Reshaping a minibinder against oligoribonuclease

The starting design is a helical minibinder of 78 residues that lays its third and fourth helices across strands, loops and a neighbouring helix of oligoribonuclease.

Target sequence: MNPKRKKTNLVWIDLEMTGLDPETCTILEICIVITNSNLEVVAMGPSITVHHSEKVLRSMEPWSRLHHEKSGLTEECRVSRVSLKKAEEMALKFVKTYCTVKSTPLCGNSIWQDRRFLAKYMPKLESYLHYRIIDVSSVKELVSRWYPARYKMPSTKNQSHRAAEDILESIEELKYYRSKVFTSAGRRSVNMHTGEPVPK

Starting binder sequence: MSDEERVRRLIQRAAEHGDEDARREAARLMVRLSDDELVEILRELANQGNREAAGLYVRLMLRIFRERLDEELRRDDS

In silico complex, binder last:
Amino acid sequence: MNPKRKKTNLVWIDLEMTGLDPETCTILEICIVITNSNLEVVAMGPSITVHHSEKVLRSMEPWSRLHHEKSGLTEECRVSRVSLKKAEEMALKFVKTYCTVKSTPLCGNSIWQDRRFLAKYMPKLESYLHYRIIDVSSVKELVSRWYPARYKMPSTKNQSHRAAEDILESIEELKYYRSKVFTSAGRRSVNMHTGEPVPK
Amino acid sequence: MSDEERVRRLIQRAAEHGDEDARREAARLMVRLSDDELVEILRELANQGNREAAGLYVRLMLRIFRERLDEELRRDDS
Repeated sequence: MNPKRKKTNLVWIDLEMTGLDPETCTILEICIVITNSNLEVVAMGPSITVHHSEKVLRSMEPWSRLHHEKSGLTEECRVSRVSLKKAEEMALKFVKTYCTVKSTPLCGNSIWQDRRFLAKYMPKLESYLHYRIIDVSSVKELVSRWYPARYKMPSTKNQSHRAAEDILESIEELKYYRSKVFTSAGRRSVNMHTGEPVPK
Repeated sequence: MSDEERVRRLIQRAAEHGDEDARREAARLMVRLSDDELVEILRELANQGNREAAGLYVRLMLRIFRERLDEELRRDDS
């Protein structure tokens, strides 16, 4: 048994894509972060840029094309030697190191959209995860409706356009909501070294 | 005081009000630490909410994975 593999760990994924519709668009980059249940980062996984032909890269939706050209992602995809299949294998190997099969929901921001792409292009990775999600955007929507504006996460400008930093920001956003709007009364005690819940 | 402790303190100070001298000194000392030591320090500080450390952690991990991937692809070419 892998000593790092835990039933309570959470997988966080962010994708960069050629557009919004998985029927006509594909994955350009996948980044993965593992946290414990206390939302502390346990490990940062691969940030994998997938190779695509010039035909695919030129067919991007206009906004995606401009955005990815500015960030350098398009050139990274052009020169990458990693296929979609290889990217899935690398991603799944990393997730298996830290999470037991079907134990973790898929976590992220608007993560339902990323899951559509995973189901089509990385089905082995997608099926390894629990069918539920933890979507930070859902919590954000509830906070905006139930609480005054002072409870919104303070806006900070993203200095990087890297998927890994976006994941870390999503984790911090969820921590912020936990501290501001989830009651501490009744919350489990947490082992500060492992991040795992303390038994009753 | 160890280089690890010194780097940790400097990154904490760099996060406070943009202490550029601390940032510069931390960069100098980080060269003396192994990747494993840096990963641990930066991950811990990022988990504590230090944005300076979070950014450094991302850049370090991207470099490590790029180096590992390049090594794997080089072996496949032989």

From binder helix 3, Arg43 and Asn47 hydrogen-bond to the backbone of target Val41. Along helix 4, Tyr57, Val58 and Met61 gather around target Met44, while Phe65, Leu69 and Leu73 extend the interface toward target Pro46, Met90 and Arg81.

All structures and effects described here come from computation, not from experiment. Each candidate makes one or more swaps in the template, the best design so far, and is compared with it.

What does L73Y do in helix 4? Predicted binding is sharply reduced. Leu73 rests against target Arg81, but with tyrosine the binder has no reliable placement. The larger ring may not fit there, and the starting design remains the template.

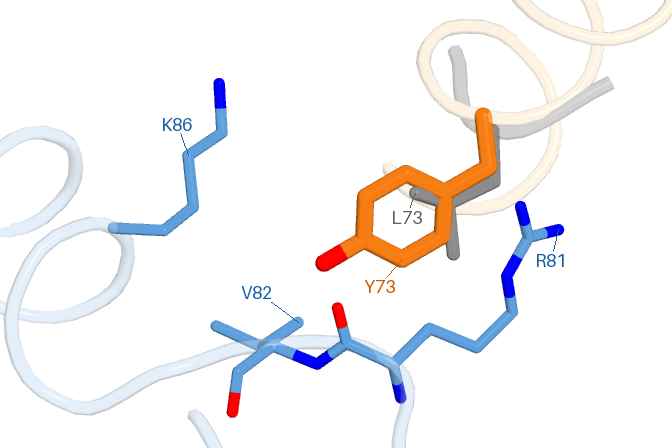
L73Y laid onto the earlier pose near target Arg81, Val82 and Lys86, with the old side chain gray, the new one orange and target residues blue. The close-ups each come from a single predicted structure, whose polar contacts are dashed; only those that persist from model to model count as bonds in the text.

How does A54M fare in the same helix? It improves predicted binding. Alanine only grazes target Leu168, whereas methionine lies against both Leu168 and Glu172, probably filling space with its long nonpolar chain. Elsewhere, binder Leu62 meets target Met44 and Phe65 meets target Ser47, while Asn47 loses a backbone hydrogen bond to target Lys175. This candidate becomes the template.

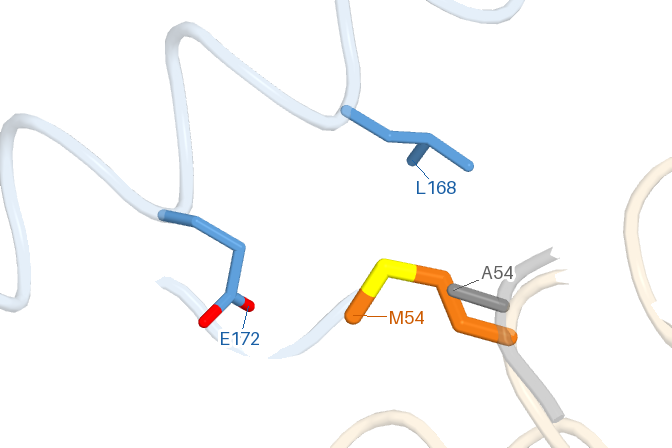
A54M beside target Leu168 and Glu172.

What follows from D77Q in the binder's tail? Predicted binding is essentially unchanged. Aspartate forms a salt bridge with target Arg81, which neutral glutamine only brushes. That charge pair seems to add little, and the swap is not kept.

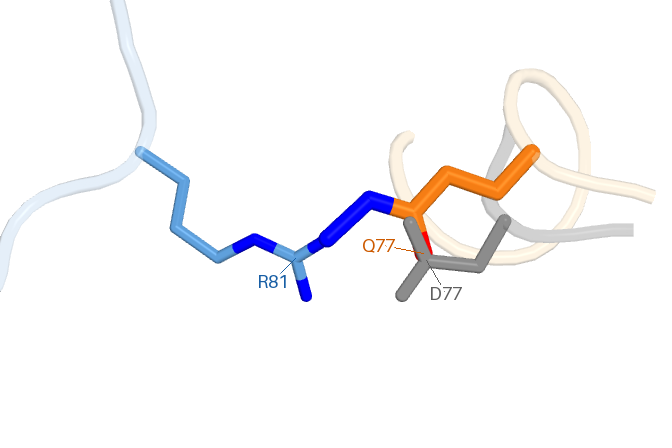
D77Q beside target Arg81.

What happens with R43V, N47H and V58I together? Predicted binding is reduced, and the binder sits differently. Positions 43 and 47 give up their hydrogen bonds to target Val41: Val43 touches target Glu172, and His47 bonds to it while leaning on Lys175 and Tyr176. Ile58 adds target Glu165 and Glu169 to valine's contact with Leu168. The new contacts apparently do not make up for the old, so the template stands.

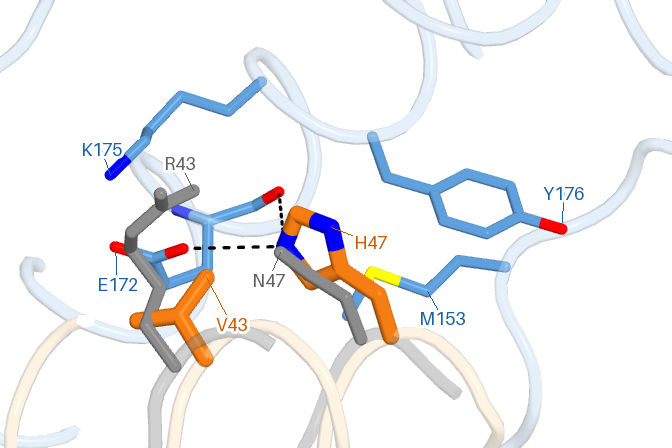
N47H and R43V near target Glu172, Lys175 and Tyr176, with the old binder laid onto the new pose.

How about R43Y, M54K and E72D? This candidate shows greatly reduced predicted binding and no dependable pose. In the template, Arg43 bonds to target Val41, Met54 covers target Leu168 and Glu172, and Glu72 pairs with target Lys86. Losing the hydrogen bond or putting a charge beside leucine could be costly, but the effects cannot be separated.

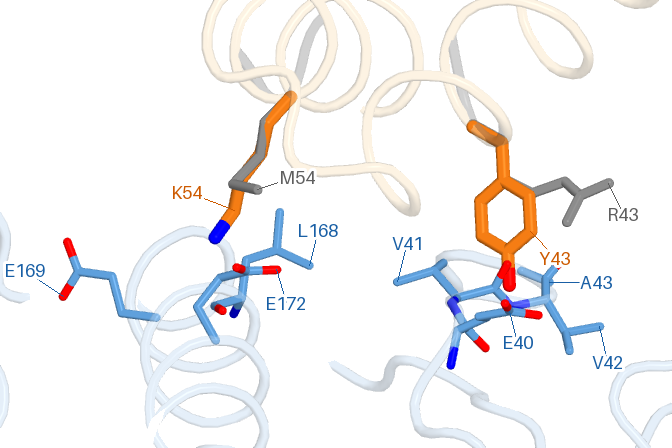
M54K and R43Y laid onto the earlier pose near target Val41, Leu168 and Glu172.

What comes of Y57M, V58W and L62I in helix 4? Predicted binding is much reduced, and the binder's position becomes uncertain. Tyr57 and Leu62 had touched target Met44, with Tyr57 also bonding to its backbone, and Val58 had met target Leu168. Methionine lacks tyrosine's hydroxyl and tryptophan may crowd the site, though neither explanation is tested alone.

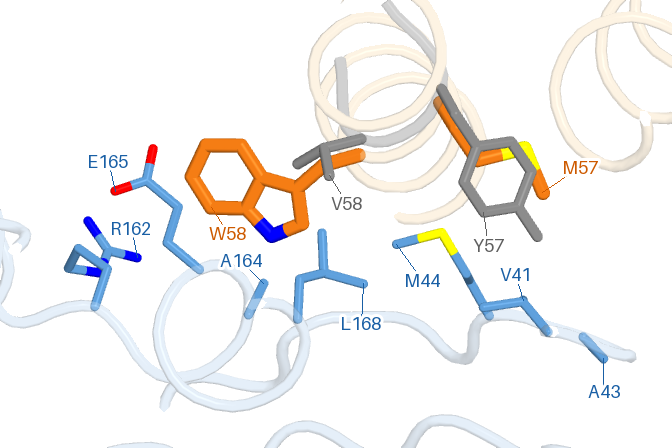
V58W and Y57M near target Val41, Met44 and Leu168.

Where does pairing Y57W with F65L lead? It strongly reduces predicted binding, leaving no trustworthy pose. Tryptophan keeps an aromatic ring but may not reproduce the bond from Tyr57 to target Met44. Leucine offers less surface than Phe65, which spans target Pro46, Ser47, Ile48 and Met90. Either swap could be responsible.

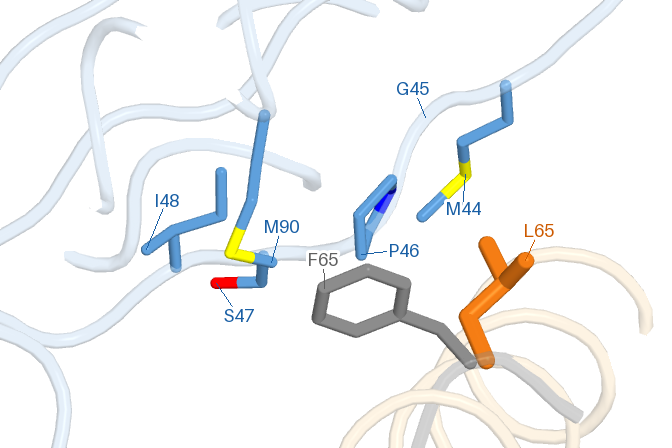
F65L near target Pro46, Ser47, Ile48 and Met90.

What does E72D do alone? It leaves predicted binding about the same. The shorter aspartate loses the salt bridge to target Lys86 and finds no lasting partner. This pair looks dispensable, which points to R43Y, M54K or both in the earlier triple swap. The template keeps Glu72.

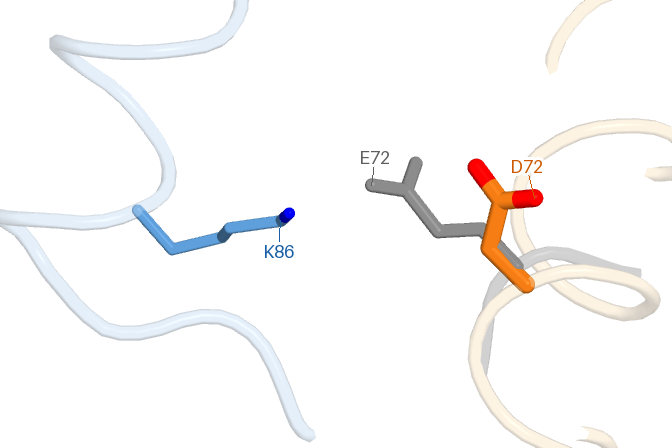
E72D beside target Lys86.

How does the binder respond to V58S with L73S? Predicted binding is reduced, and no clear placement emerges. Val58 had rested on target Leu168 and Leu73 on target Arg81. Small polar serines probably cannot supply the same nonpolar contact, though each one's share is unknown.

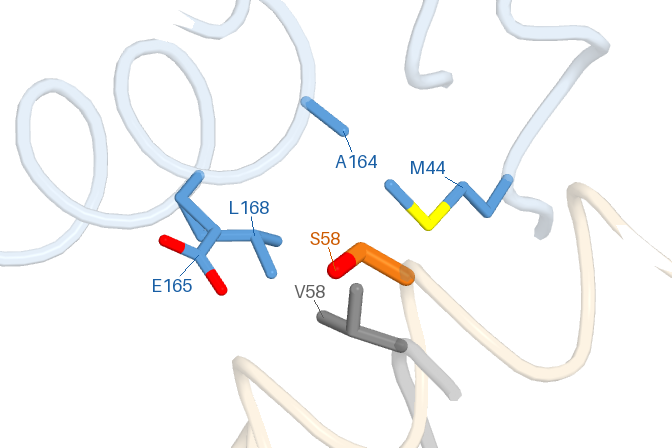
V58S near target Met44, Ala164 and Leu168.

What is the effect of N47V in helix 3? The result is a large reduction in predicted binding, with no settled pose. Asn47 lies against target Glu40 and Val41 and hydrogen-bonds to the Val41 backbone. Valine's side chain cannot make such a bond, suggesting that this target loop needs a polar partner.

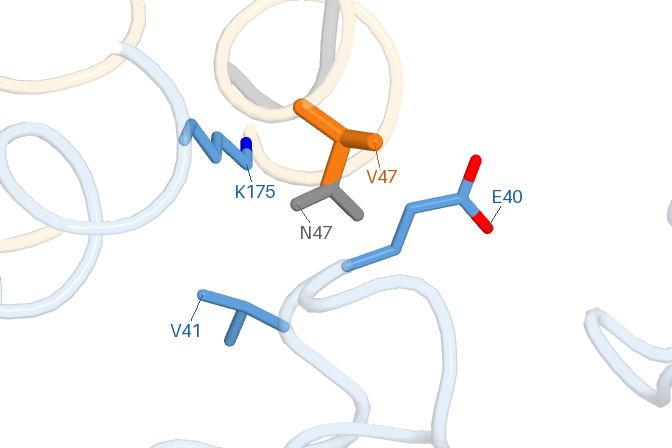
N47V laid onto the earlier pose near target Glu40, Val41 and Lys175.

And F65L combined with L73D? Predicted binding is heavily reduced, and the binder cannot be placed with confidence. Aspartate might in principle pair with target Arg81, but it replaces the leucine resting there, while the ring over target Pro46 and Met90 also goes. Both candidates carrying F65L fare badly, yet neither isolates it.

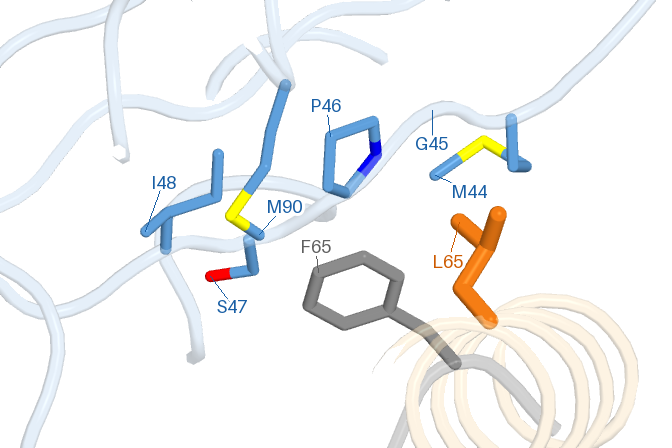
F65L among target Met44, Pro46, Ile48 and Met90.

What does L69Y bring to helix 4? It reduces predicted binding. Leucine touches target Val82 and Met90, whereas tyrosine keeps Met90 but trades Val82 for Pro46. Binder Phe65 loses touch with target Ser47, although Asn47 regains its bond to target Lys175. The bulkier ring may disturb the local fit, and Leu69 stays.

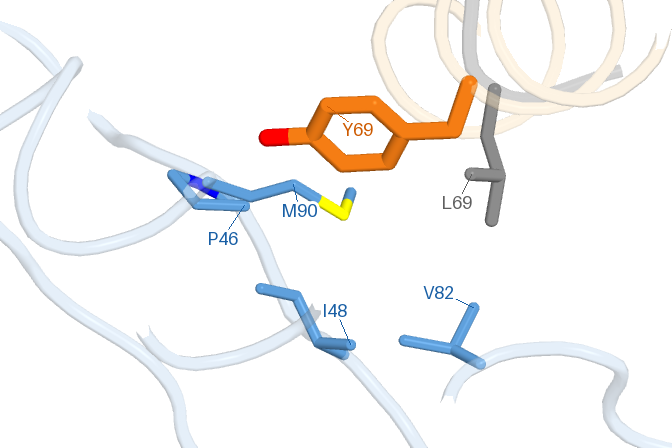
L69Y near target Pro46, Val82 and Met90.

How does L62N turn out, midway along helix 4? Predicted binding is greatly improved. Leucine's contact with target Met44 gives way to a hydrogen bond from asparagine to target Ser47, so a polar amide seems better matched to this spot. Binder Asn47 also recovers its bond to target Lys175, while Phe65 lets go of target Ser47 and Ile48. This is the new template.

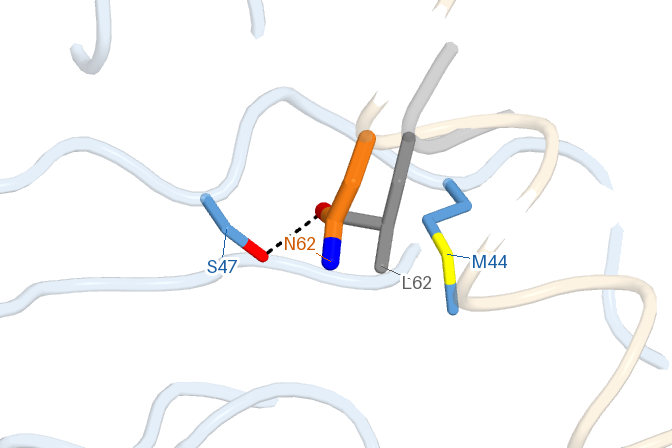
L62N beside target Met44 and Ser47.

What results from R43Y, A46S and R66G? Predicted binding is severely reduced, without a credible pose. Ala46 had only skimmed target Glu172, and Arg66 had no stable partner, but Arg43 had bonded to target Val41 and touched Val42. Its loss is a plausible cause, although glycine could also loosen helix 4. None of these swaps is kept.

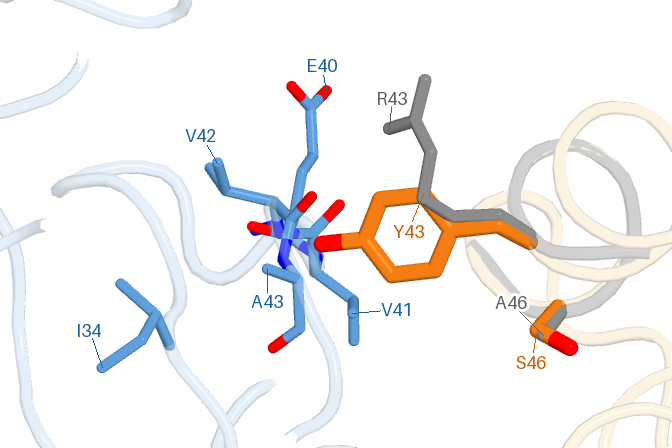
R43Y and A46S laid onto the earlier pose near target Glu40, Val41 and Val42.

What do A46V, V58P and D76P do together? They improve predicted binding, and all enter the template. Pro58 keeps valine's contacts with target Met44 and Ala164 and adds Glu165 and Leu168. Proline often disrupts helices, but its compact ring may suit this nook. Val46 makes only glancing contacts, and position 76 still has no steady partner.

Elsewhere, binder Met54 reaches target Glu169, and Asn62 bonds to the backbone of target Ser47. Binder Tyr57, Leu69 and Asp77 lose their respective interactions with target Val41, Val82 and Arg81. No single swap can take the credit.

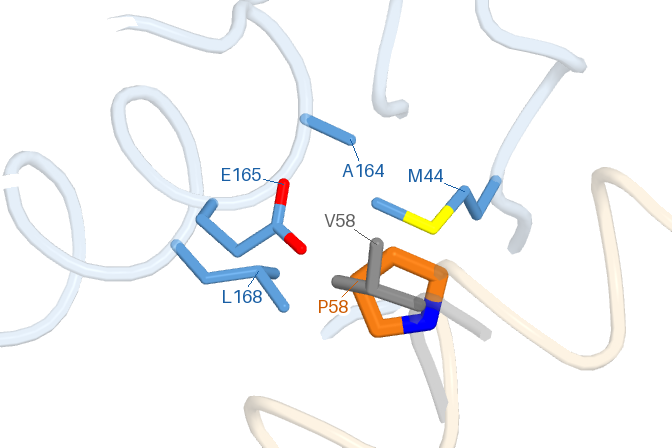
V58P among target Met44, Ala164, Glu165 and Leu168.

What changes with M61I and N62Q? Predicted binding is improved, and both swaps are kept. Branched Ile61 touches target Pro46 as well as the Met44 that methionine reached. The longer Gln62 preserves the bond to the target Ser47 backbone and also rests against that residue, while binder Tyr57 regains target Val41. The fit seems closer, though either swap could account for it.

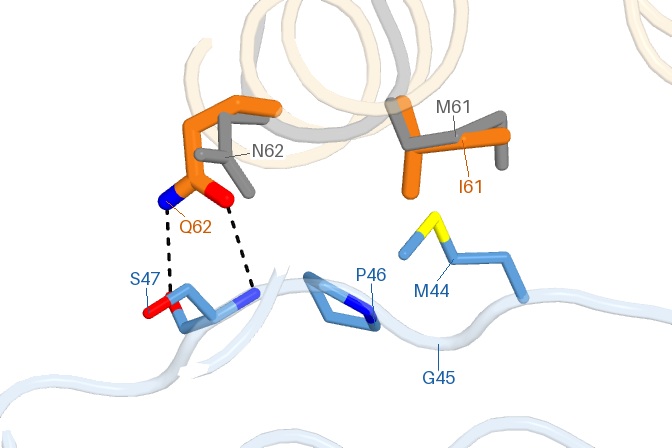
M61I and N62Q near target Met44, Pro46 and Ser47.

This last candidate is the best overall, with a confidently modelled interface and predicted binding far improved over the start. It carries A46V, A54M, V58P, M61I, L62Q and D76P.

Final binder sequence: MSDEERVRRLIQRAAEHGDEDARREAARLMVRLSDDELVEILRELVNQGNREAMGLYPRLIQRIFRERLDEELRRPDS

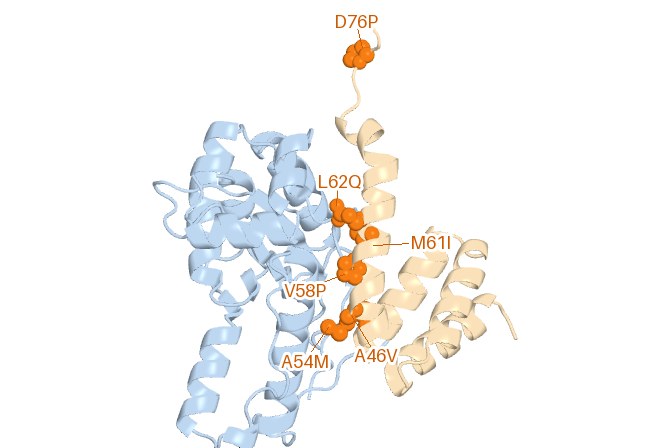
The final complex, with the target pale blue, the binder pale orange and side chains that differ from the start as orange spheres.

For this target, the predictions favor hydrogen bonds to its backbone, flanked by well-fitted nonpolar side chains. The bonds come from binder Arg43 and Asn47 at target Val41, Tyr57 at target Met44, and an amide at position 62 at target Ser47. Around them, the favored binder sets methionine at 54 against target Leu168, compact nonpolar residues at 58 and 61 against target Met44, and Phe65 over target Pro46 and Met90.

The predictions argue against valine at binder position 47 and tyrosine at 69 or 73, where leucine does better. Less directly, the combined swaps caution against replacing Arg43, Tyr57 or Phe65, or placing lysine at 54. The salt bridges from binder positions 72 and 77 appear to matter little.